# Side-chain replacements in a minibinder against a Thiocapsa XRE-family protein

The target is a putative plasmid maintenance system antidote protein of the XRE family, from Thiocapsa.

Target sequence: MPIRDIAPVHPGEHLSEFLNELGIDPERAAADLRIPARRLDAVLAGAQGISADMALRLGRYFGTTPAFWMSLQSKYDLEQASDALSDEMNRIARVG

Starting minibinder sequence: SDDLRRQVAYFVDLFADMFGDGGDAGPGERRAAFDAAAYDEFMALLQRLRRSPDRREAEAVLDELEAFFVRHDARALLMLTRVARRRIRR

Modelled complex:
């Protein structure tokens, strides 16, 4: 039963590591990113994903591509959906 | 263990996805293939990580990946190793 005892990594965990490594507290980061602190806190807590708007801001701020952040979100979303839909996916035949 | 192998596989795939797509390259910069030697070294490290028999070995490979990313100024991938290390220790 416990084949899925390891939770997918939310993008907020990666964001937290960037802030920790750079010594930047969340309130300073939110101000620098020009977003409400509650919005950043929600991402860090794993309560909200990374939107394209957030990915652009994070890319500019940390010197990454925005695509890096979107890829973290996409992998998280696919893992979440895959865990929920595994039986249904097995019932879909390859077209052709 | 199966738990370690699943975590390792997850991060190996994530490293591979991020390394070649320009995650550390600036906007608009053409991303040619990395130096063939660098790519080979990176892939060898990923294979060693995937084959790690226990957490101690996996952490040792992550140390080498960290050093590799420092040498190549790959900040995003460096931070990814930090997350991987924390998750593997659980």
């Amino acid at each position: 039963m416990p084949i899925r005892d390891i939770a997918p990594v939310h993008p907020g965990e990666h964001l937290s590591e960037f802030l920790n490594e750079l010594g930047i507290d969340p309130e300073r980061a939110a101000a620098d990113l020009r977003i409400p602190a509650r919005r950043l806190d929600a991402v860090l807590a794993g309560a909200q994903g990374i939107s394209a708007d957030m990915a652009l801001r994070l890319g500019r701020y940390f010197g990454t591509t925005p695509a890096f952040w979107m890829s973290l979100q996409s992998k998280y979303d696919l893992e979440q959906a895959s865990d929920a839909l595994s039986d249904e996916m097995n019932r879909i035949a390859r077209v052709g | 263990s199966d738990d370690l192998r699943r975590q390792v596989a997850y991060f190996v795939d994530l490293f591979a996805d991020m390394f070649g797509d320009g995650g550390d390259a600036g906007p608009g910069e053409r991303r040619a293939a990395f130096d063939a030697a660098a790519y080979d070294e990176f892939m060898a490290l990923l294979q060693r990580l995937r084959r790690s028999p226990d957490r101690r070995e996996a952490e040792a490979v992550l140390d080498e990946l960290e050093a590799f990313f420092v040498r190549h100024d790959a900040r995003a991938l460096l931070m990814l190793t930090r997350v991987a290390r924390r998750r593997i220790r659980r």

All structures and effects on binding described here come from computational prediction, not laboratory measurement.

(1) Judged against the starting design, the variant combining p.Tyr10His and p.Arg90Lys has a predicted hold on the target that is neither firmer nor looser. In binder helix 1, Tyr10 rests against target Val9, Lys75 and Glu79, whereas histidine hydrogen-bonds to Glu79. The binder's last residue loses a marginal contact with target Glu13, and binder Gln7 leaves target Ile6. The starting design remains the incumbent, the best design so far.

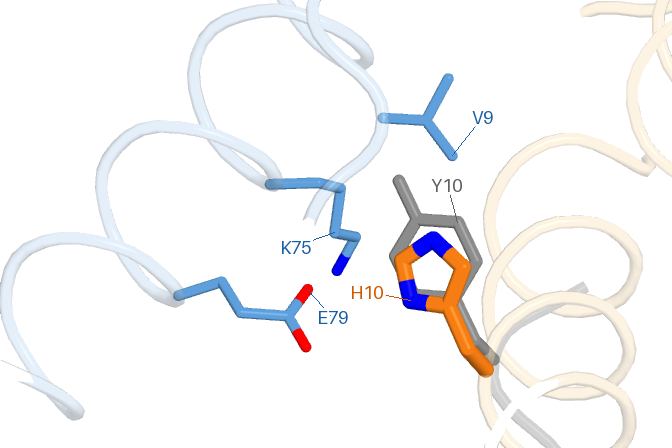
Close-up of p.Tyr10His, with the old side chain gray, the new one orange, and target Val9, Lys75 and Glu79 blue. Each close-up shows one of several predicted models, with close polar atoms joined by dashes; the text follows the consensus of the predictions, so the two can differ.

(2) Placed in the incumbent, p.Arg87Phe leaves predicted binding about where it was and is not retained. Arg87, in binder helix 4, forms a salt bridge with target Glu13 and a hydrogen bond to the target Ala7 backbone. Phenylalanine keeps only the packing against target Val9 and Glu13. The pose shifts, bringing binder Tyr10 and Phe11 onto target His14, which may offset the losses.

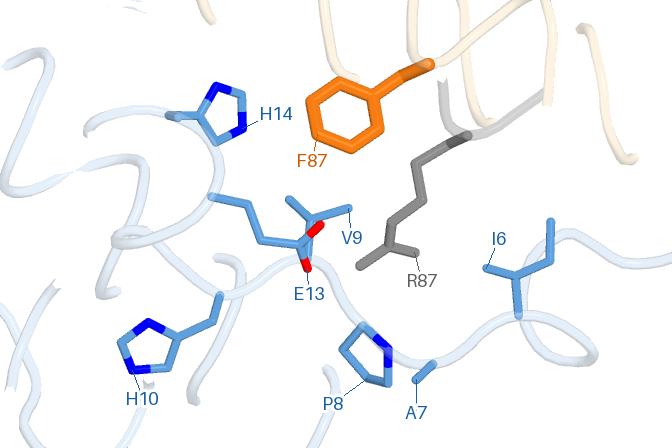
Close-up of p.Arg87Phe with target residues including Ala7, Val9, Glu13 and His14.

(3) The prediction for p.Tyr10Glu is a probable loss in affinity, and the incumbent stands. The variant cannot be placed reliably on the target, so its contacts are unknown. Plausibly, glutamate gives up the ring's packing against target Val9 and Lys75 while bringing negative charge toward target Glu79.

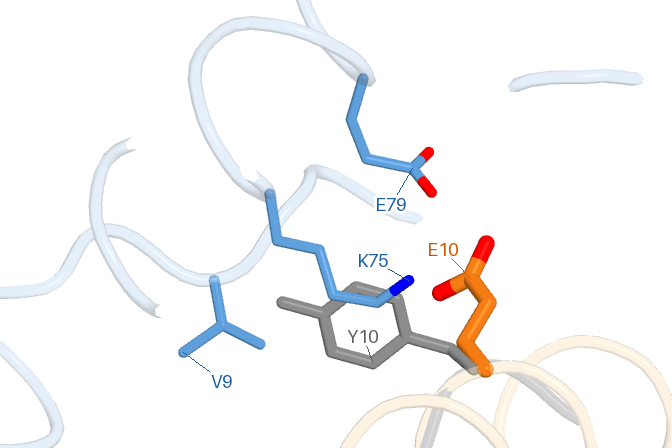
The p.Tyr10Glu variant laid onto the earlier design's pose, with target Val9, Lys75 and Glu79.

(4) Built from the incumbent, the p.Arg87Ile variant is modelled as neither the stronger nor the weaker binder and is set aside. Isoleucine keeps contact with target Val9 but cannot reproduce arginine's polar bonds. In the shifted pose, binder Met18 trades target Ser71 for Thr64. The salt bridge at position 87 again appears dispensable in this background.

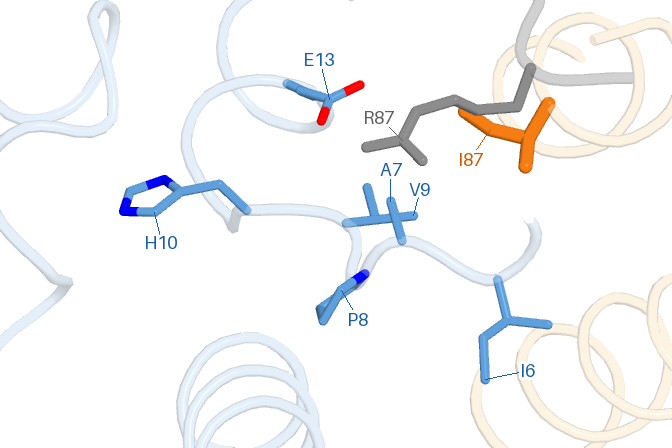
Close-up of p.Arg87Ile with target residues including Ala7, Val9 and Glu13.

(5) Compared with the incumbent, the p.Arg87Tyr variant has an essentially unchanged computed hold and is not kept. Tyrosine lies against target Val9 and hydrogen-bonds to Glu13 in place of the salt bridge. The pose moves, and binder Asp17 gains a hydrogen bond to target Ser71. Every side chain tried at position 87 reaches target Val9, which may explain the tolerance.

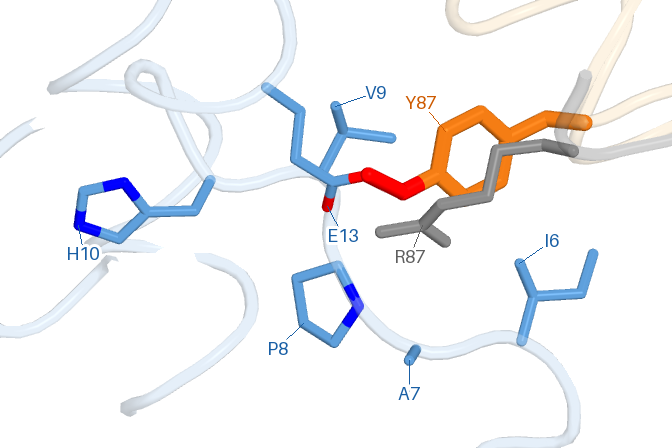
Close-up of p.Arg87Tyr with target residues including Ala7, Val9 and Glu13.

(6) Introduced together, p.Met18Lys and p.Arg82Met shift predicted binding unfavorably and are discarded. In the incumbent, Met18 of helix 1 lies against target Phe68 and Ser71, and Arg82 of helix 4 pairs with target Glu21. No dependable pose emerges for the variant. A charge beside an aromatic surface and a missing salt bridge could each be costly, but their effects are not separated.

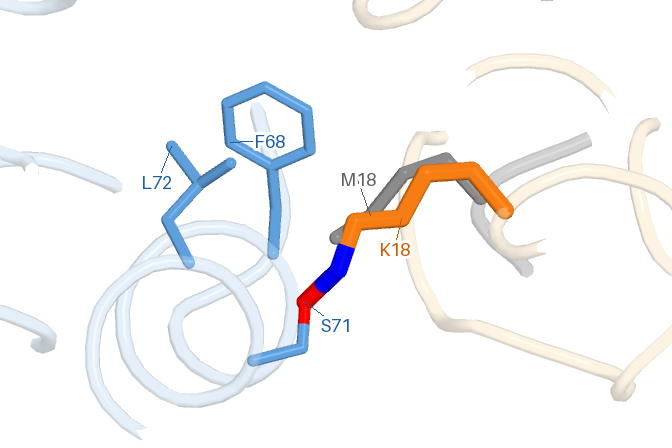
Close-up of p.Met18Lys with target Phe68, Ser71 and Leu72.

(7) For p.Asp24Asn, the expectation is no real difference in affinity, and the incumbent stays. This binder loop residue grazes target Gly63 as aspartate and target Thr65 as asparagine. With so little contact, its charge probably matters little.

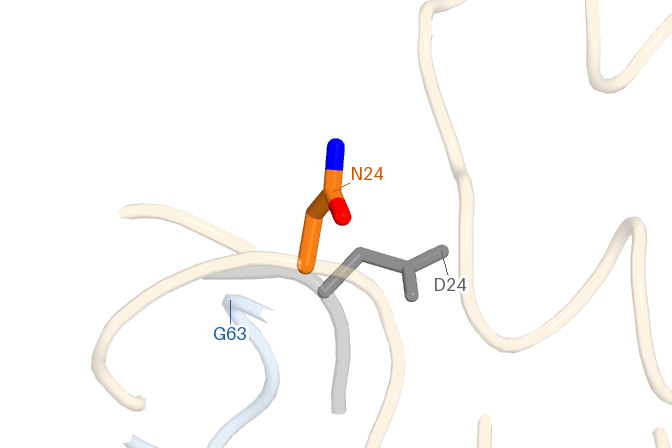
Close-up of p.Asp24Asn with target Gly63.

(8) Derived from the incumbent, the p.Met79Phe variant is predicted to be the stronger binder. Met79 in binder helix 4 contacts target Phe18 and Glu21, and phenylalanine keeps both while also reaching Leu22. Fuller coverage of this largely nonpolar patch is a likely reason. Binder Asp13 also gains a salt bridge with target Lys75, and binder Ala76 meets target Phe18. This variant becomes the incumbent.

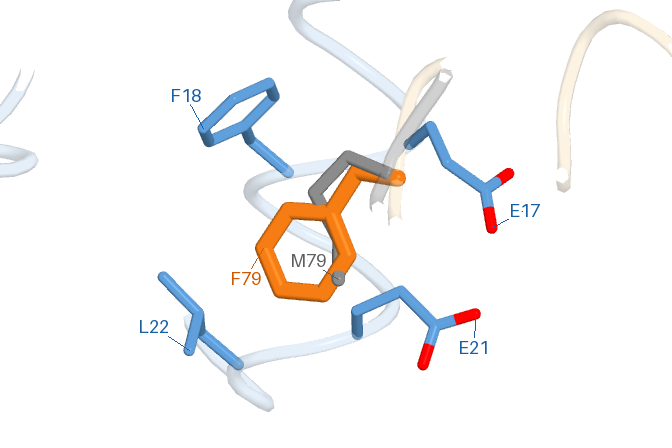
Close-up of p.Met79Phe with target Glu17, Phe18, Glu21 and Leu22.

(9) Judged against the new incumbent, the p.Met18Ala variant's predicted hold is far looser, so methionine stays. Binder Met18 now spans target Phe68, Ser71 and Leu72, whereas the alanine variant has no trustworthy placement. A lone methyl group presumably leaves this hydrophobic surface uncovered. Together with variant 6, this suggests a need for both length and nonpolar character.

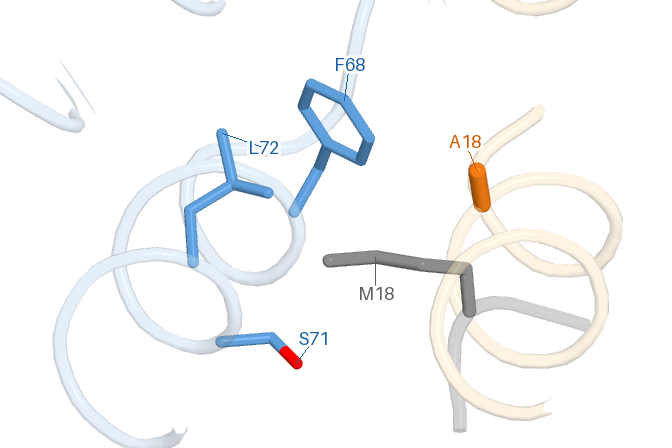
Close-up of p.Met18Ala with target Phe68, Ser71 and Leu72.

(10) Placed in the incumbent, p.Arg51Ala and p.Arg87Phe move computed binding unfavorably and are dropped. Position 51, in binder helix 2, has no persistent target contact before or after. Binder Phe87 lies against target Val9 and Glu13 without arginine's polar bonds. Binder Met18 loses target Ser71 and Leu72, and binder Arg75 loses its hydrogen bond to the target Phe62 backbone. Because p.Arg87Phe is tested alone only in an earlier background, the loss cannot be assigned to either replacement.

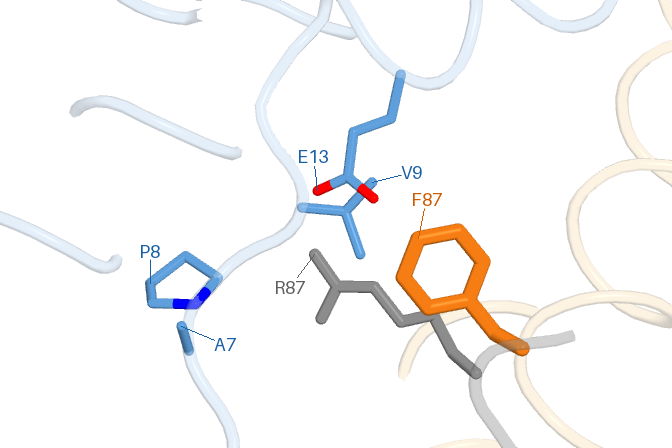
Close-up of p.Arg87Phe with target Ala7, Pro8, Val9 and Glu13.

(11) Modelling of p.Ala76Pro points to a loss in affinity, and the incumbent is kept. At this site in binder helix 4, proline preserves alanine's contacts with target Phe18 and Phe68 and adds Thr64. However, the links from binder Asp13 to target Lys75 and from binder Arg75 to target Phe62 disappear. Proline's constrained backbone may disturb these interactions in this particular pose.

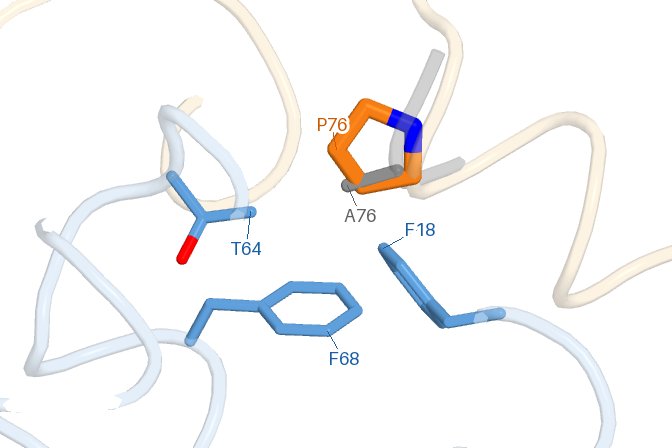
Close-up of p.Ala76Pro with target Phe18, Thr64 and Phe68.

(12) The variant carrying p.Phe11Tyr and p.Phe79Ile is computed to be a stronger binder than the incumbent. In binder helix 1, Phe11 contacts target Val9, whereas tyrosine both leans on and hydrogen-bonds to target His14, a polar ring well suited to a hydroxyl partner. Binder Ile79 still covers target Phe18, Glu21 and Leu22, so an aromatic ring seems unnecessary there. The pose shifts, moving binder Tyr10 from target Val9 and Glu79 to His14, and binder Leu14 onto target Phe68. Neither replacement can be credited alone, and both pass into the new incumbent.

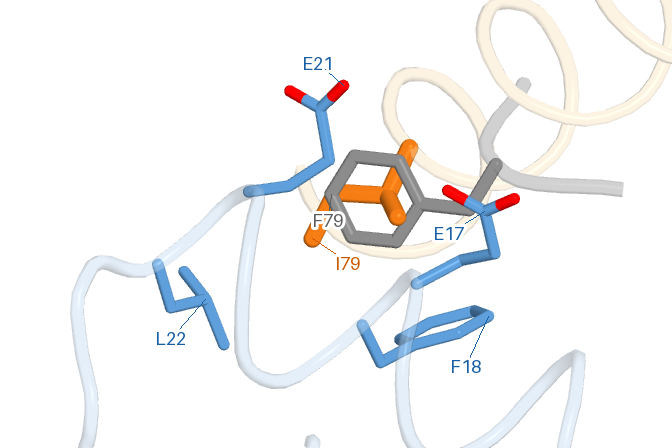
Close-up of p.Phe79Ile with target Glu17, Phe18, Glu21 and Leu22.

(13) Relative to this incumbent, the variant with p.Arg86Ala and p.Arg87Phe has a looser modelled hold and is rejected. In binder helix 4, Arg86 forms salt bridges with target Glu17 and Glu21, and Arg87 with target Glu13 and Glu17. Alanine makes no lasting contact, while phenylalanine only rests against target Val9, Glu13 and Glu17. Reduced charge pairing along this acidic stripe probably explains the joint effect, despite a new bridge from binder Arg90 to target Glu13.

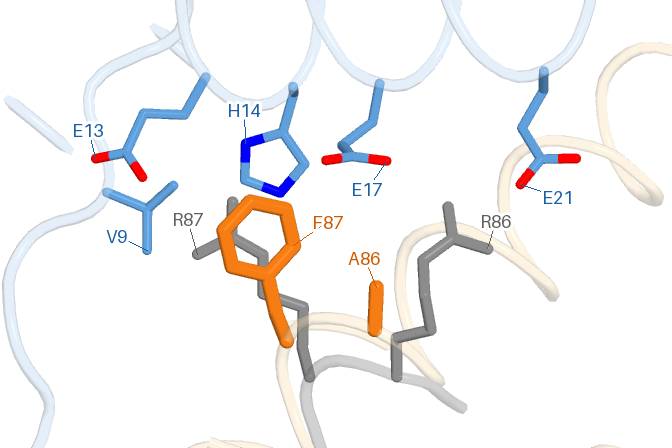
Close-up of p.Arg86Ala and p.Arg87Phe with target Val9, Glu13, His14, Glu17 and Glu21.

(14) Introduced into the current incumbent, p.Tyr10Glu shifts predicted binding unfavorably and is not adopted. Tyrosine's packing against target His14 and Lys75 gives way to a carboxylate near target Glu79. Lost packing and like-charge repulsion are the likely causes, consistent with variant 3.

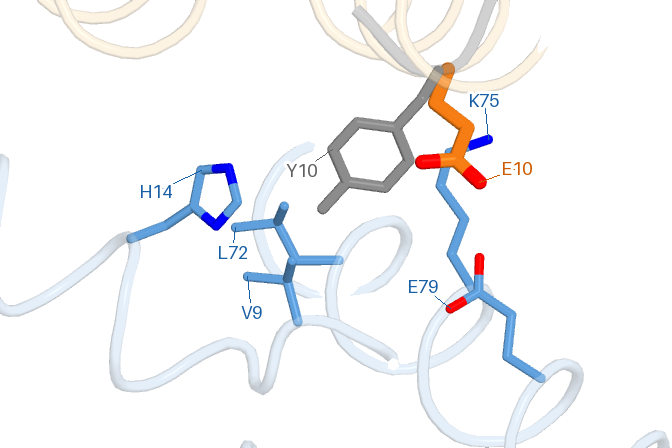
Close-up of p.Tyr10Glu with target Val9, His14, Leu72, Lys75 and Glu79.

(15) For p.Arg75Glu with p.Ala76Pro, the prediction is probably no real change in affinity, and neither is carried forward. In binder helix 4, Arg75 lies against target Leu22, which glutamate only brushes. Proline settles against target Gly63 and Thr64, which alanine scarcely reaches. These changes may cancel, although the different partner replacement and pose prevent direct comparison with variant 11.

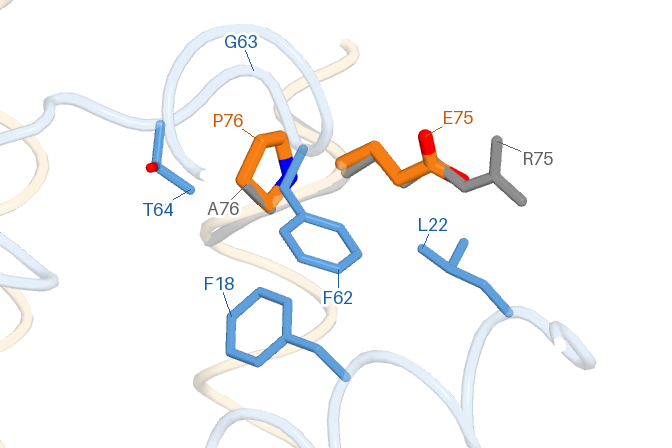
Close-up of p.Arg75Glu and p.Ala76Pro with target Phe18, Leu22, Phe62, Gly63 and Thr64.

(16) Built from the incumbent, the p.Ala76Tyr variant is predicted to be much the weaker binder and is discarded. Tyrosine engages target Phe18, Leu22, Phe62 and Thr64, where alanine makes glancing contact at most. Yet binder Leu80 loses target Phe68, and binder Arg87 loses its bridge to target Glu17. The bulky ring may prop helix 4 away from its other partners.

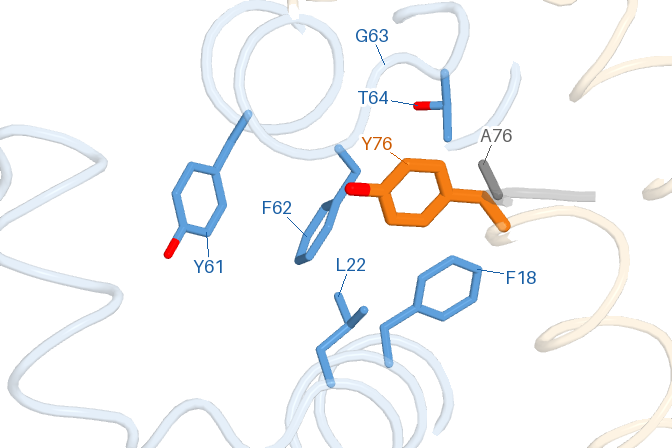
Close-up of p.Ala76Tyr with target residues including Phe18, Leu22, Phe62 and Thr64.

(17) Judged against the incumbent, the p.Val83Ile variant's predicted hold is firmer, and the replacement is kept. Val83 in binder helix 4 contacts target Glu17, and isoleucine, larger by one carbon, also reaches target Phe18, probably filling spare room beside the ring. Binder Tyr10 gains a hydrogen bond to target His14, which binder Arg87 now also touches, while binder Asp3 loses its packing against target Asp5.

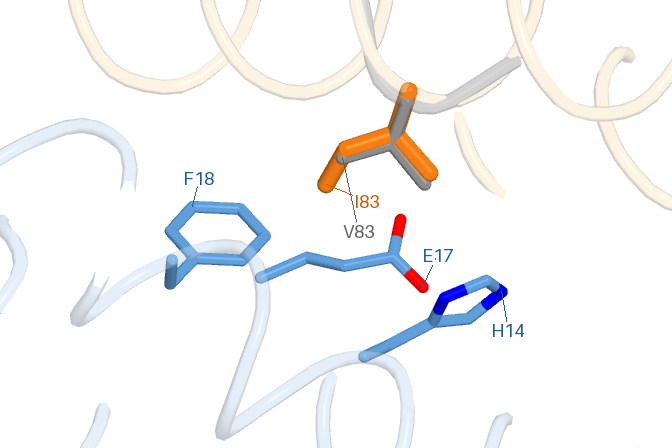
Close-up of p.Val83Ile with target His14, Glu17 and Phe18.

The best design overall is variant 17, which differs from the start by p.Phe11Tyr, p.Met79Ile and p.Val83Ile. Its predicted binding is far better than that of the starting design, and its interface is modelled with confidence.

Final minibinder sequence: SDDLRRQVAYYVDLFADMFGDGGDAGPGERRAAFDAAAYDEFMALLQRLRRSPDRREAEAVLDELEAFFVRHDARALLILTRIARRRIRR

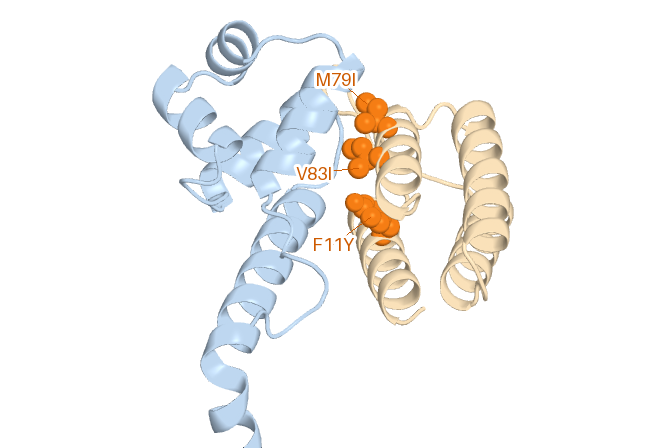
The whole final complex, with the target pale blue, the binder pale orange and side chains that differ from the start as orange spheres.

The predictions favor a binder that covers the target's hydrophobic Phe18, Leu22, Phe68 and Leu72 with nonpolar side chains from helices 1 and 4. Binder Leu14, Met18, Ile79, Leu80 and Ile83 provide this cover. Position 18 appears to need a long nonpolar chain, position 79 a hydrophobic one that reaches target Leu22, and position 83 favors isoleucine over valine.

Around this core, the favored design offers Tyr10 and Tyr11 to target His14 for packing and hydrogen bonding, Asp13 to target Lys75, and Asp17 to target Thr65 and Ser71. Binder Arg82, Arg86 and Arg87 complement the acidic stripe of target Glu13, Glu17 and Glu21, although Arg87 alone is replaceable in the starting design.

The predictions disfavor glutamate at binder position 10, alanine at 18, and joint removal of the arginines at 86 and 87. Position 76 is best left small: proline brings no predicted gain there, and tyrosine adds local contacts at a large predicted cost to binding.